# Shaping a Minibinder Interface on a DUF1310 Protein

The surface that this binder covers on the DUF1310 domain-containing protein of Gemella sanguinis is built from several strands, the loops between them and parts of the flanking helices. An 80-residue minibinder meets it with three helices and a long loop.

Target sequence: MQAEDIKLTLKQIVESKEVKDLSEQLFKRLDEAALTPNGKIKTYRIDENVLKVNPMGGISLRFIINDDEDIVLGTVLNLFSEEKGLEFGALSRSPEFNKLIG

Starting binder sequence: DEAELLILLKMSPKDRRKVFREMKKILGYDPYEYYYLDEEFFKPPGWEVDVDPSKQLSKEEYEKFRKKLVKIAKEILASQ

Here is the predicted structure of the unmutated complex.
């Protein structure tokens, strides 16, 4: 698989409706008013430049919060769950993310 | 190292779940309960990561896991 095809495949998976729904659930768990003007998390995007296959076979990804490159939430999208299909694994938080949510 | 895992991206969701079932049988544990941390990605200076250290695979355990995962994925694709 060429590098170009790998990036497209990863992008397609993480931009799916299923992943968008999971992402919103995650953000609302972290910030009840997320994705509203009153929320601490107002907007997000997935950093497509750092997408890669995780050592355990899922996808490593980072969320950029509020269009601020310093406010970052990292996680793994697990692709193997028989019961859930897709789910996020452990969270990794930049210092600025912790300050935002803190 | 992770290049071999790209085979999983070519599999259908159904086939990926089948790989998971076979891995669970062979390993005797649920692979989703364990991890092998990509520290550069998840632990840049000052970042916090929520992982249970007792669930981290050793390098030796991870290499066995990865080889079995790739082998099973190839077998399922070949048998389909």
């Amino acid at each position: 698989m060429q590098a170009e095809d790998i990036k497209l495949t990863l992008k397609q998976i993480v931009e799916s409706k299923e992943v968008k729904d999971l992402s919103e659930q995650l953000f609302k768990r972290l910030d009840e008013a997320a994705l509203t003007p009153n929320g601490k998390i107002k907007t997000y995007r997935i950093d497509e430049n750092v997408l890669k296959v995780n050592p355990m076979g899922g996808i490593s990804l980072r969320f950029i919060i509020n269009d601020d490159e310093d406010i970052v939430l990292g996680t793994v999208l697990n692709l193997f769950s028989e019961e859930k299909g897709l789910e996020f694994g452990a969270l990794s938080r930049s210092p600025e993310f912790n300050k935002l949510i803190g | 190292d992770e290049a071999e895992l790209l085979i999983l991206l070519k599999m259908s969701p159904k086939d990926r779940r089948k790989v998971f079932r076979e891995m669970k049988k062979i390993l005797g544990y649920d692979p989703y309960e364990y991890y092998y941390l990509d520290e550069e990605f998840f632990k840049p200076p000052g970042w916090e990561v929520d992982v249970d250290p007792s669930k981290q695979l050793s390098k030796e355990e991870y290499e066995k896991f990865r080889k079995k995962l790739v082998k099973i994925a190839k077998e399922i694709l070949a048998s389909q």

All complexes described here are computed models, and all binding outcomes are predicted from them rather than measured. Each round mutates the parent, the best design so far, and is judged against it. Mutations always refer to the binder.

## 1. F65H

The first round places histidine at F65, a residue of helix 3 that rests against target M56. Predicted affinity falls sharply. Histidine still reaches M56, while the contacts of helix 1 rearrange. A smaller, more polar ring is probably a poor partner for the nonpolar methionine side chain.

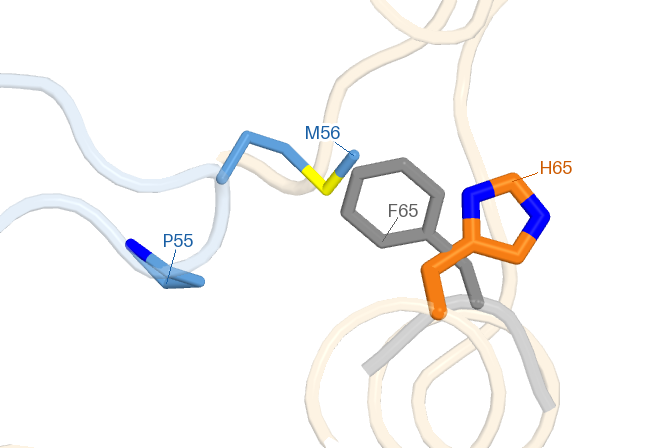
F65H beside target P55 and M56, with the old side chain in gray, the new one in orange and target residues in blue. The close-ups each come from a single predicted structure, whose polar contacts are dashed; the text follows the consensus of the predictions, so the two can differ.

## 2. R21F

In helix 2, R21 forms a salt bridge with target E82, and R21F exchanges its charge for an aromatic ring. The variant comes out behind in the prediction. Phenylalanine only grazes E82, so the likely cost is a charge pair lost with little to replace it.

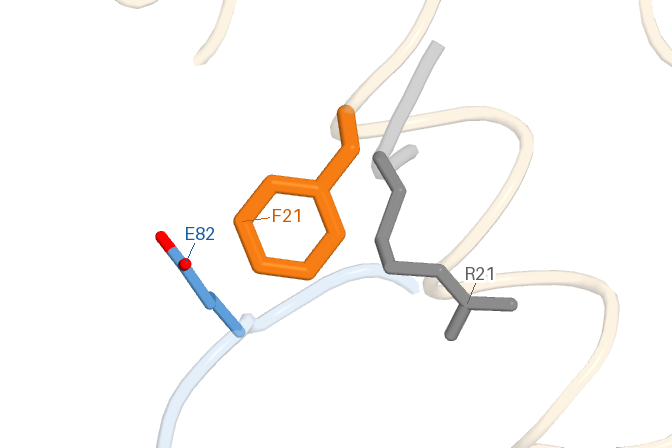
R21F shown with target E82.

## 3. Y62H

Y62H alters a helix 3 tyrosine that lies against target P55 and M56 and hydrogen-bonds to the P55 backbone. Predicted affinity is essentially unchanged, and the parent is retained. Histidine loses M56 but keeps both the P55 contact and the hydrogen bond, which may be the more useful part of this position's work.

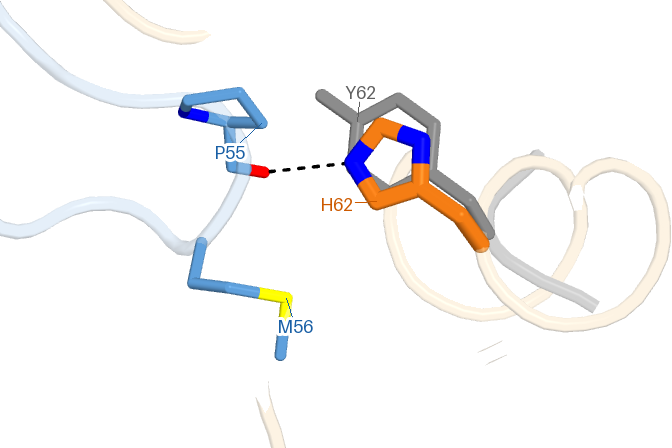
Y62H next to target P55 and M56.

## 4. L5I+Y36G+Q56I+F65N

Before these mutations, L5 in helix 1 touches target V53 and P55, loop residue Y36 touches P55, and F65 meets M56. Binder Q56, in the loop, has no steady partner. The combination comes out far behind in the prediction.

The binder shifts on the target. I5 keeps only V53, G36 makes a backbone hydrogen bond to target N54, and N65 stays by M56. Thinner nonpolar cover around P55 and M56 is a plausible cause, though no mutation is isolated.

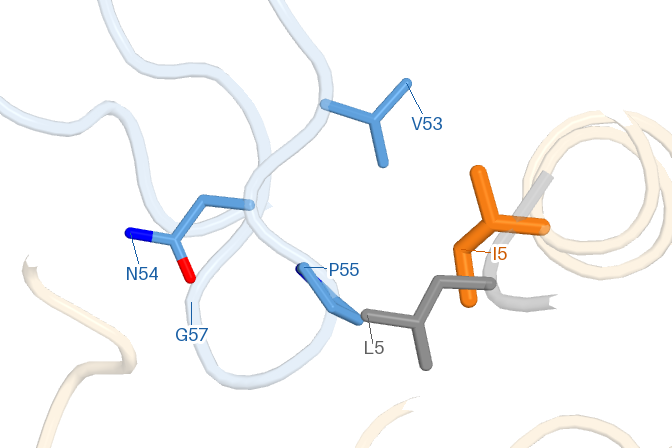
L5I among target V53, N54, P55 and G57.

## 5. R16K+F20L+D38S+E40K

This round changes R16 and F20, which lean on target F80 from helix 2, and two loop residues: D38, which pairs with target K52 and touches P55, and E40, which brushes target R62. Predicted affinity falls steeply, and the binder can no longer be placed reliably. Losing a salt bridge and an aromatic contact together could be responsible, but there are no dependable new contacts to inspect.

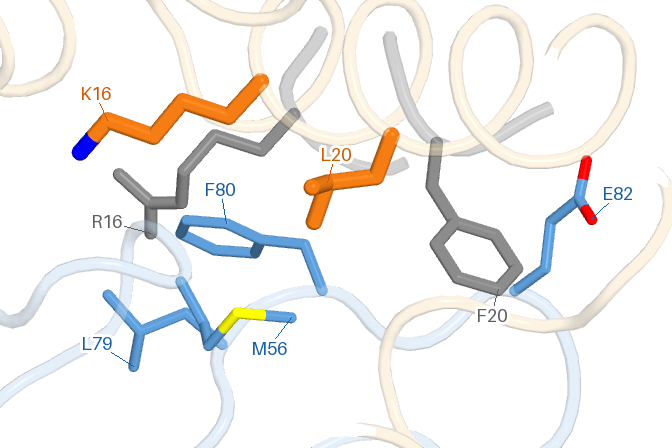
R16K and F20L with target M56, L79, F80 and E82.

## 6. F65M

F65M offers target M56 a flexible nonpolar chain in place of the phenyl ring it normally meets. Predicted affinity falls, though less than with histidine. The M56 contact survives, and helix 1 again adjusts its contacts. The comparison suggests that nonpolar character helps here and that the broad, rigid face of phenylalanine adds something more.

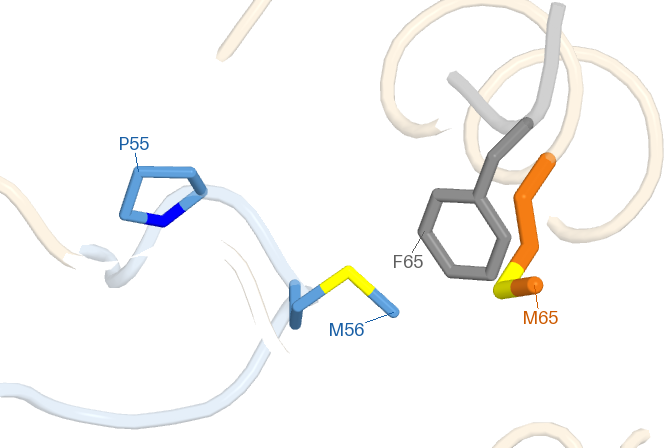
F65M beside target P55 and M56.

## 7. Y32N

Loop residue Y32 lies across target N78, F80 and S81, and Y32N shortens it to a small amide. The prediction puts variant and parent about level, so the parent stays. Asparagine makes only glancing contact with F80 and S81, implying that the tyrosine contributes little overall despite the surface it covers.

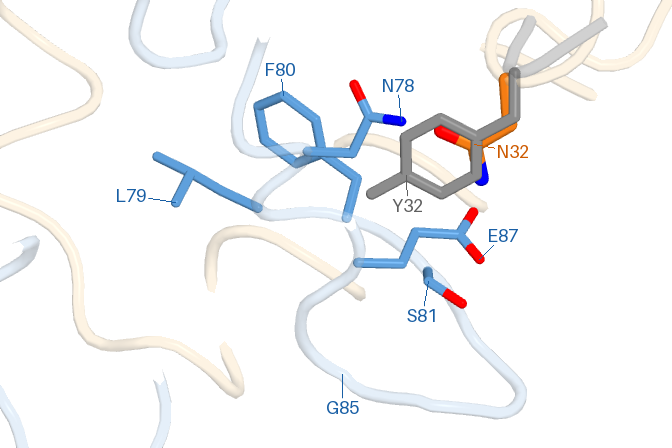
Y32N near target N78, F80, S81 and E87.

## 8. E2Y+L6E+L8V+Y32I

Near the binder's N terminus, E2 touches target P55. In helix 1, L6 meets target I6 and V53, and L8 meets target G57 and F80. These change together with Y32, the neighbor of target N78, F80 and S81. Predicted affinity rises, and the variant becomes the parent with all four mutations.

Y2 covers target V53 as well as P55, and I32 touches target N78, S81 and E87. E6 retains only target I6, V8 retains only F80, and binder L9 trades target T9 and L10 for G58 and L79. An aromatic ring plausibly suits valine and proline better than glutamate does, but the credit belongs to the set.

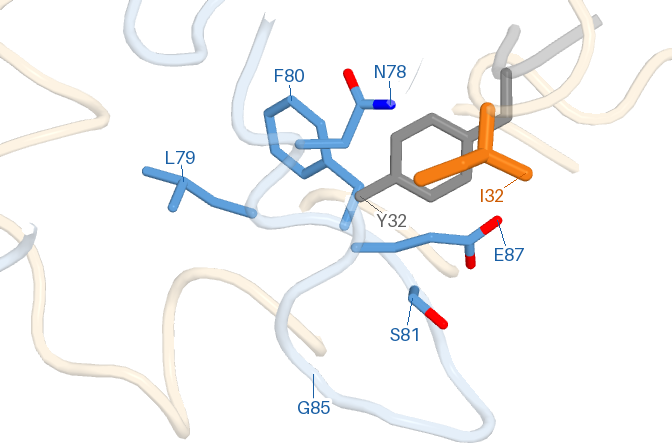
Y32I near target N78, F80, S81 and E87.

## 9. L9W+F42Y+E48V+D50Q

The parent's L9 sits among target I6, V53, G58 and L79. In the loop, F42 contacts target S60, T75, V76 and S92, while E48 and D50 form backbone hydrogen bonds with target R93 and L91, respectively. E48 also bonds to target N98, and D50 makes a salt bridge with R93.

With all four replaced, the design comes out far behind in the prediction and has no trustworthy placement. Crowding by the larger side chains and loss of polar links are both possible explanations.

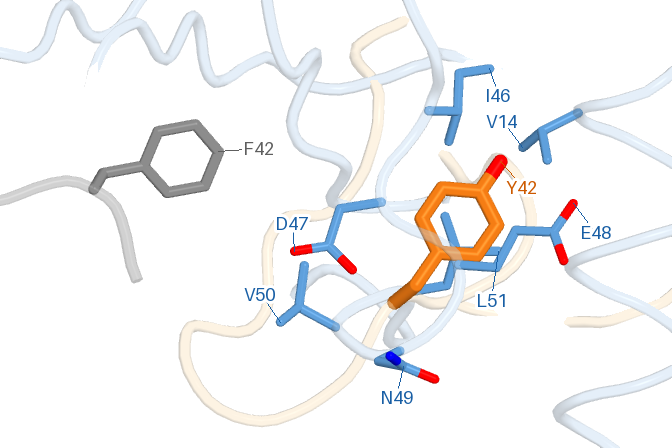
F42Y, with the variant laid onto the parent's pose and target V14, I46, V50 and L51 among the residues drawn.

## 10. E6I

Binder E6, in helix 1, touches only target I6, and E6I removes its charge. The variant comes out ahead in the prediction and is carried forward as the parent. The new isoleucine reaches target M1, I6 and T9. Binder L9 gains target I13, although L5 lets go of target V53. A branched hydrocarbon probably fits this largely nonpolar patch better than a carboxylate, which is costly to shield from water.

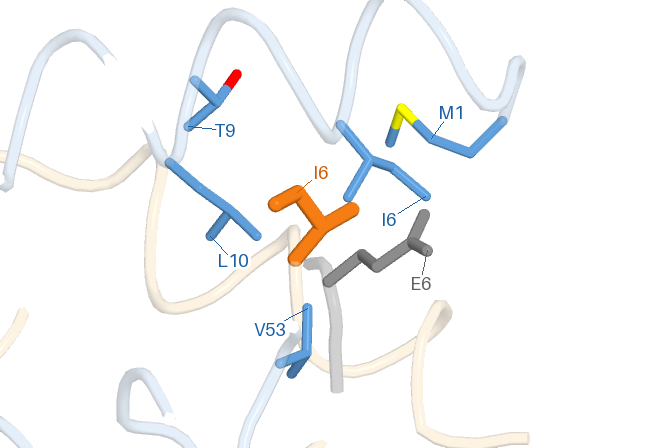
E6I facing target M1, I6, T9, L10 and V53.

## 11. L9G

L9G removes the helix 1 side chain now nestled among target I13, V53, G58, I59 and L79. A large fall in predicted affinity follows, and the binder's position becomes uncertain. Glycine would leave this hydrophobic pocket unfilled and may also loosen the helix.

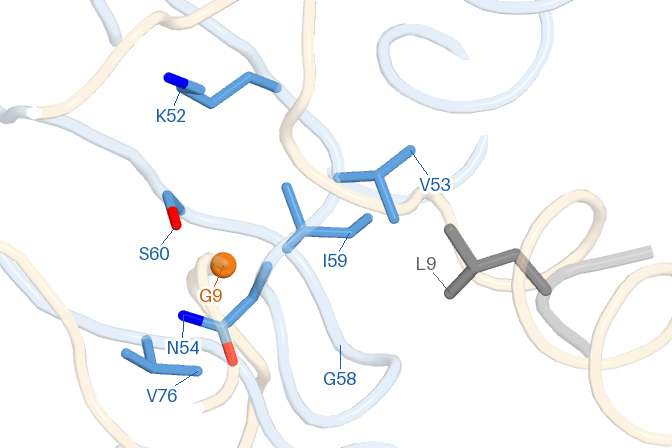
L9G, with the variant laid onto the parent's pose, near target V53, G58 and I59.

## 12. Y2E+F20Y+I32Y+F65Q

Two mutations restore starting residues, at Y2 (against target V53 and P55) and I32 (against target N78, F80, S81 and E87). The others add polarity at F20 and F65, the partners of target F80 and M56. In the prediction, this set finishes far behind.

E2 touches V53 and bonds to its backbone but misses P55, and Y32 reaches only N78 and F80. Y20 and Q65 keep their partners, while binder L57 loses M56. Glutamine fits the pattern of polar residues faring poorly at position 65, although its share cannot be separated.

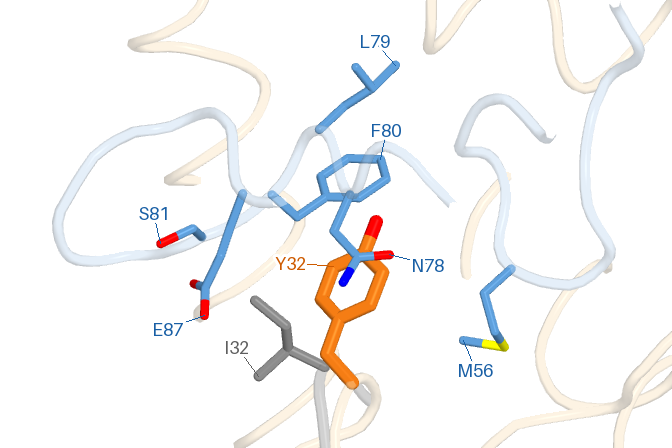
I32Y with target N78, F80, S81 and E87.

## 13. L5Q+W47R+V49I+F65D

Loop residue W47 spans target R62, V72 and S92 through P95, and V49 adjoins S92. They change alongside L5, on target P55 and G57, and F65, on M56. Predicted affinity falls heavily, and no dependable arrangement emerges. Polar or charged groups at three nonpolar positions probably weaken several patches at once, leaving the effect of the milder V49I unknown.

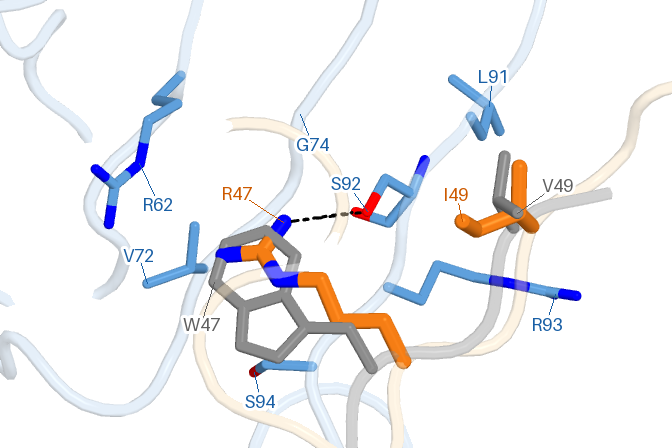
W47R and V49I with target R62, V72, S92 and R93.

## 14. I6L+F20L+I32T+F41L

In the parent's loop, F41 contacts target V50, K52, S60, L61 and R62, with a backbone hydrogen bond to R62. Binder I6 covers target M1, I6 and T9, F20 meets target F80, and I32 lies along the same target loop. Mutating all four leaves the design far behind in the prediction.

L41 touches only S60 and R62 and lacks the hydrogen bond. L6 keeps only target I6, while L20 and T32 touch just F80. The loss may reflect looser packing across several sites.

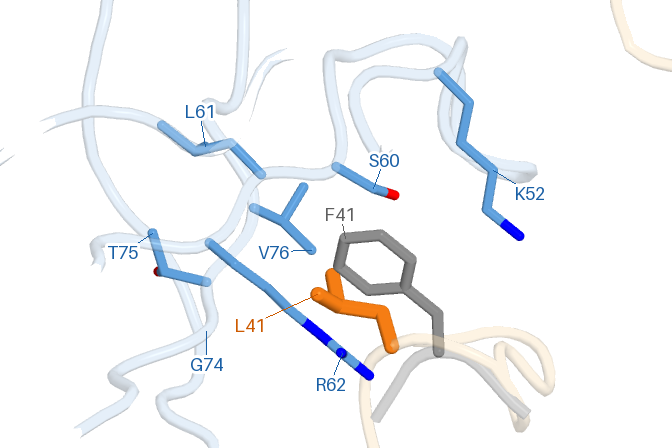
F41L among target K52, S60, L61 and R62.

## 15. W47F

W47F puts a smaller aromatic ring where tryptophan meets target R62, V72 and S92 through P95. Predicted affinity falls sharply, and the model cannot settle where the binder sits. Aromatic character alone appears insufficient, perhaps because only the larger indole can span this site.

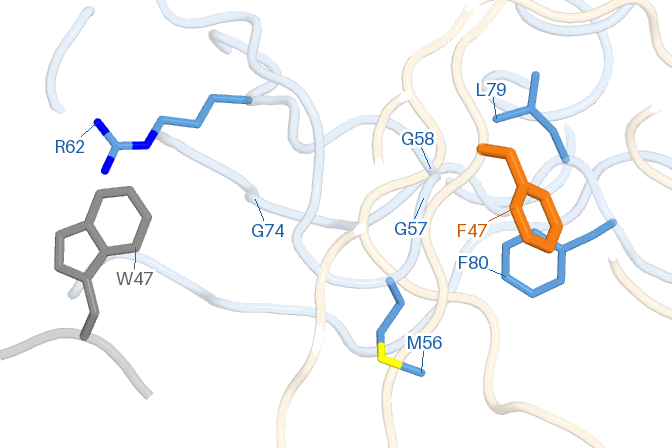
W47F, with the variant laid onto the parent's pose and target M56, R62, G74 and F80 among the residues drawn.

## 16. E40Y

E40Y introduces a large ring at a loop position that only skims target R62. The variant comes out far behind in the prediction. Y40 touches target S60, G74, T75, V76 and S92 and hydrogen-bonds to the backbones of target V76 and A90, gains that do not explain the result. Much of that surface belongs to binder F42 in the parent, so the rings may compete. Binder L5, L9 and F41 also lose contacts.

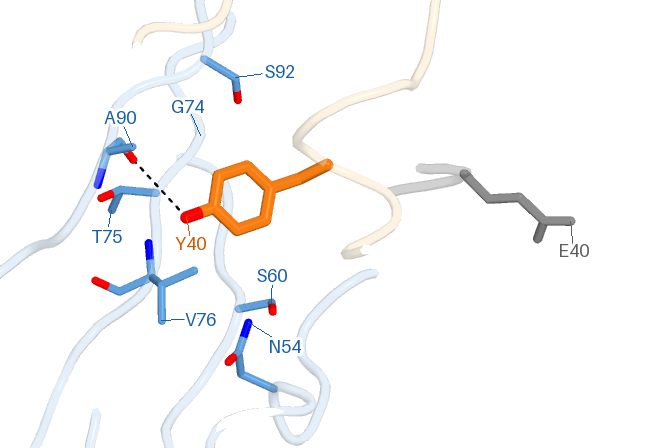
E40Y, with the parent laid onto the new pose, near target S60, T75, V76, A90 and S92.

## The final design and what the target favors

The best design is the parent established in round 10. It carries E2Y+L6I+L8V+Y32I relative to the start, and its predicted affinity is far higher.

Final binder sequence: DYAELIIVLKMSPKDRRKVFREMKKILGYDPIEYYYLDEEFFKPPGWEVDVDPSKQLSKEEYEKFRKKLVKIAKEILASQ

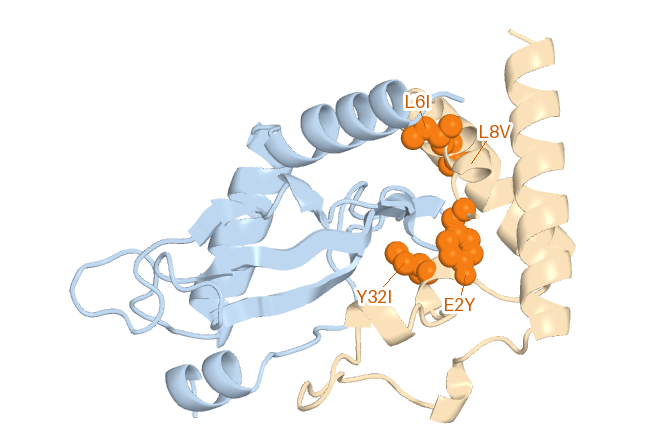
The whole final complex, with the target in pale blue, the binder in pale orange and side chains that differ from the start as orange spheres.

The predictions favor nonpolar anchors spread across the site. On helix 1, these are leucine at position 9, filling the pocket around target I13, I59 and L79, and isoleucine rather than glutamate at position 6. The loop favors tryptophan at 47, and helix 3 favors phenylalanine at 65, against target M56. Binder F41 and F42 on the target's strands, F20 on target F80, and Y2 and L5 near target P55 also appear useful, though they change only in combinations.

Among the polar positions, the predictions prefer arginine to phenylalanine at 21, although its salt bridge is not evident in the final model. That model retains the salt bridge from binder D38 to target K52 and the backbone bonds from binder E48 and D50 to target R93 and L91. Binder positions 32 and 62 are more tolerant, accepting asparagine and histidine, respectively, in the starting design.

The changes to avoid, according to the predictions, are shrinking the anchors, making them polar, and adding a bulky ring at position 40, over surface the binder already covers.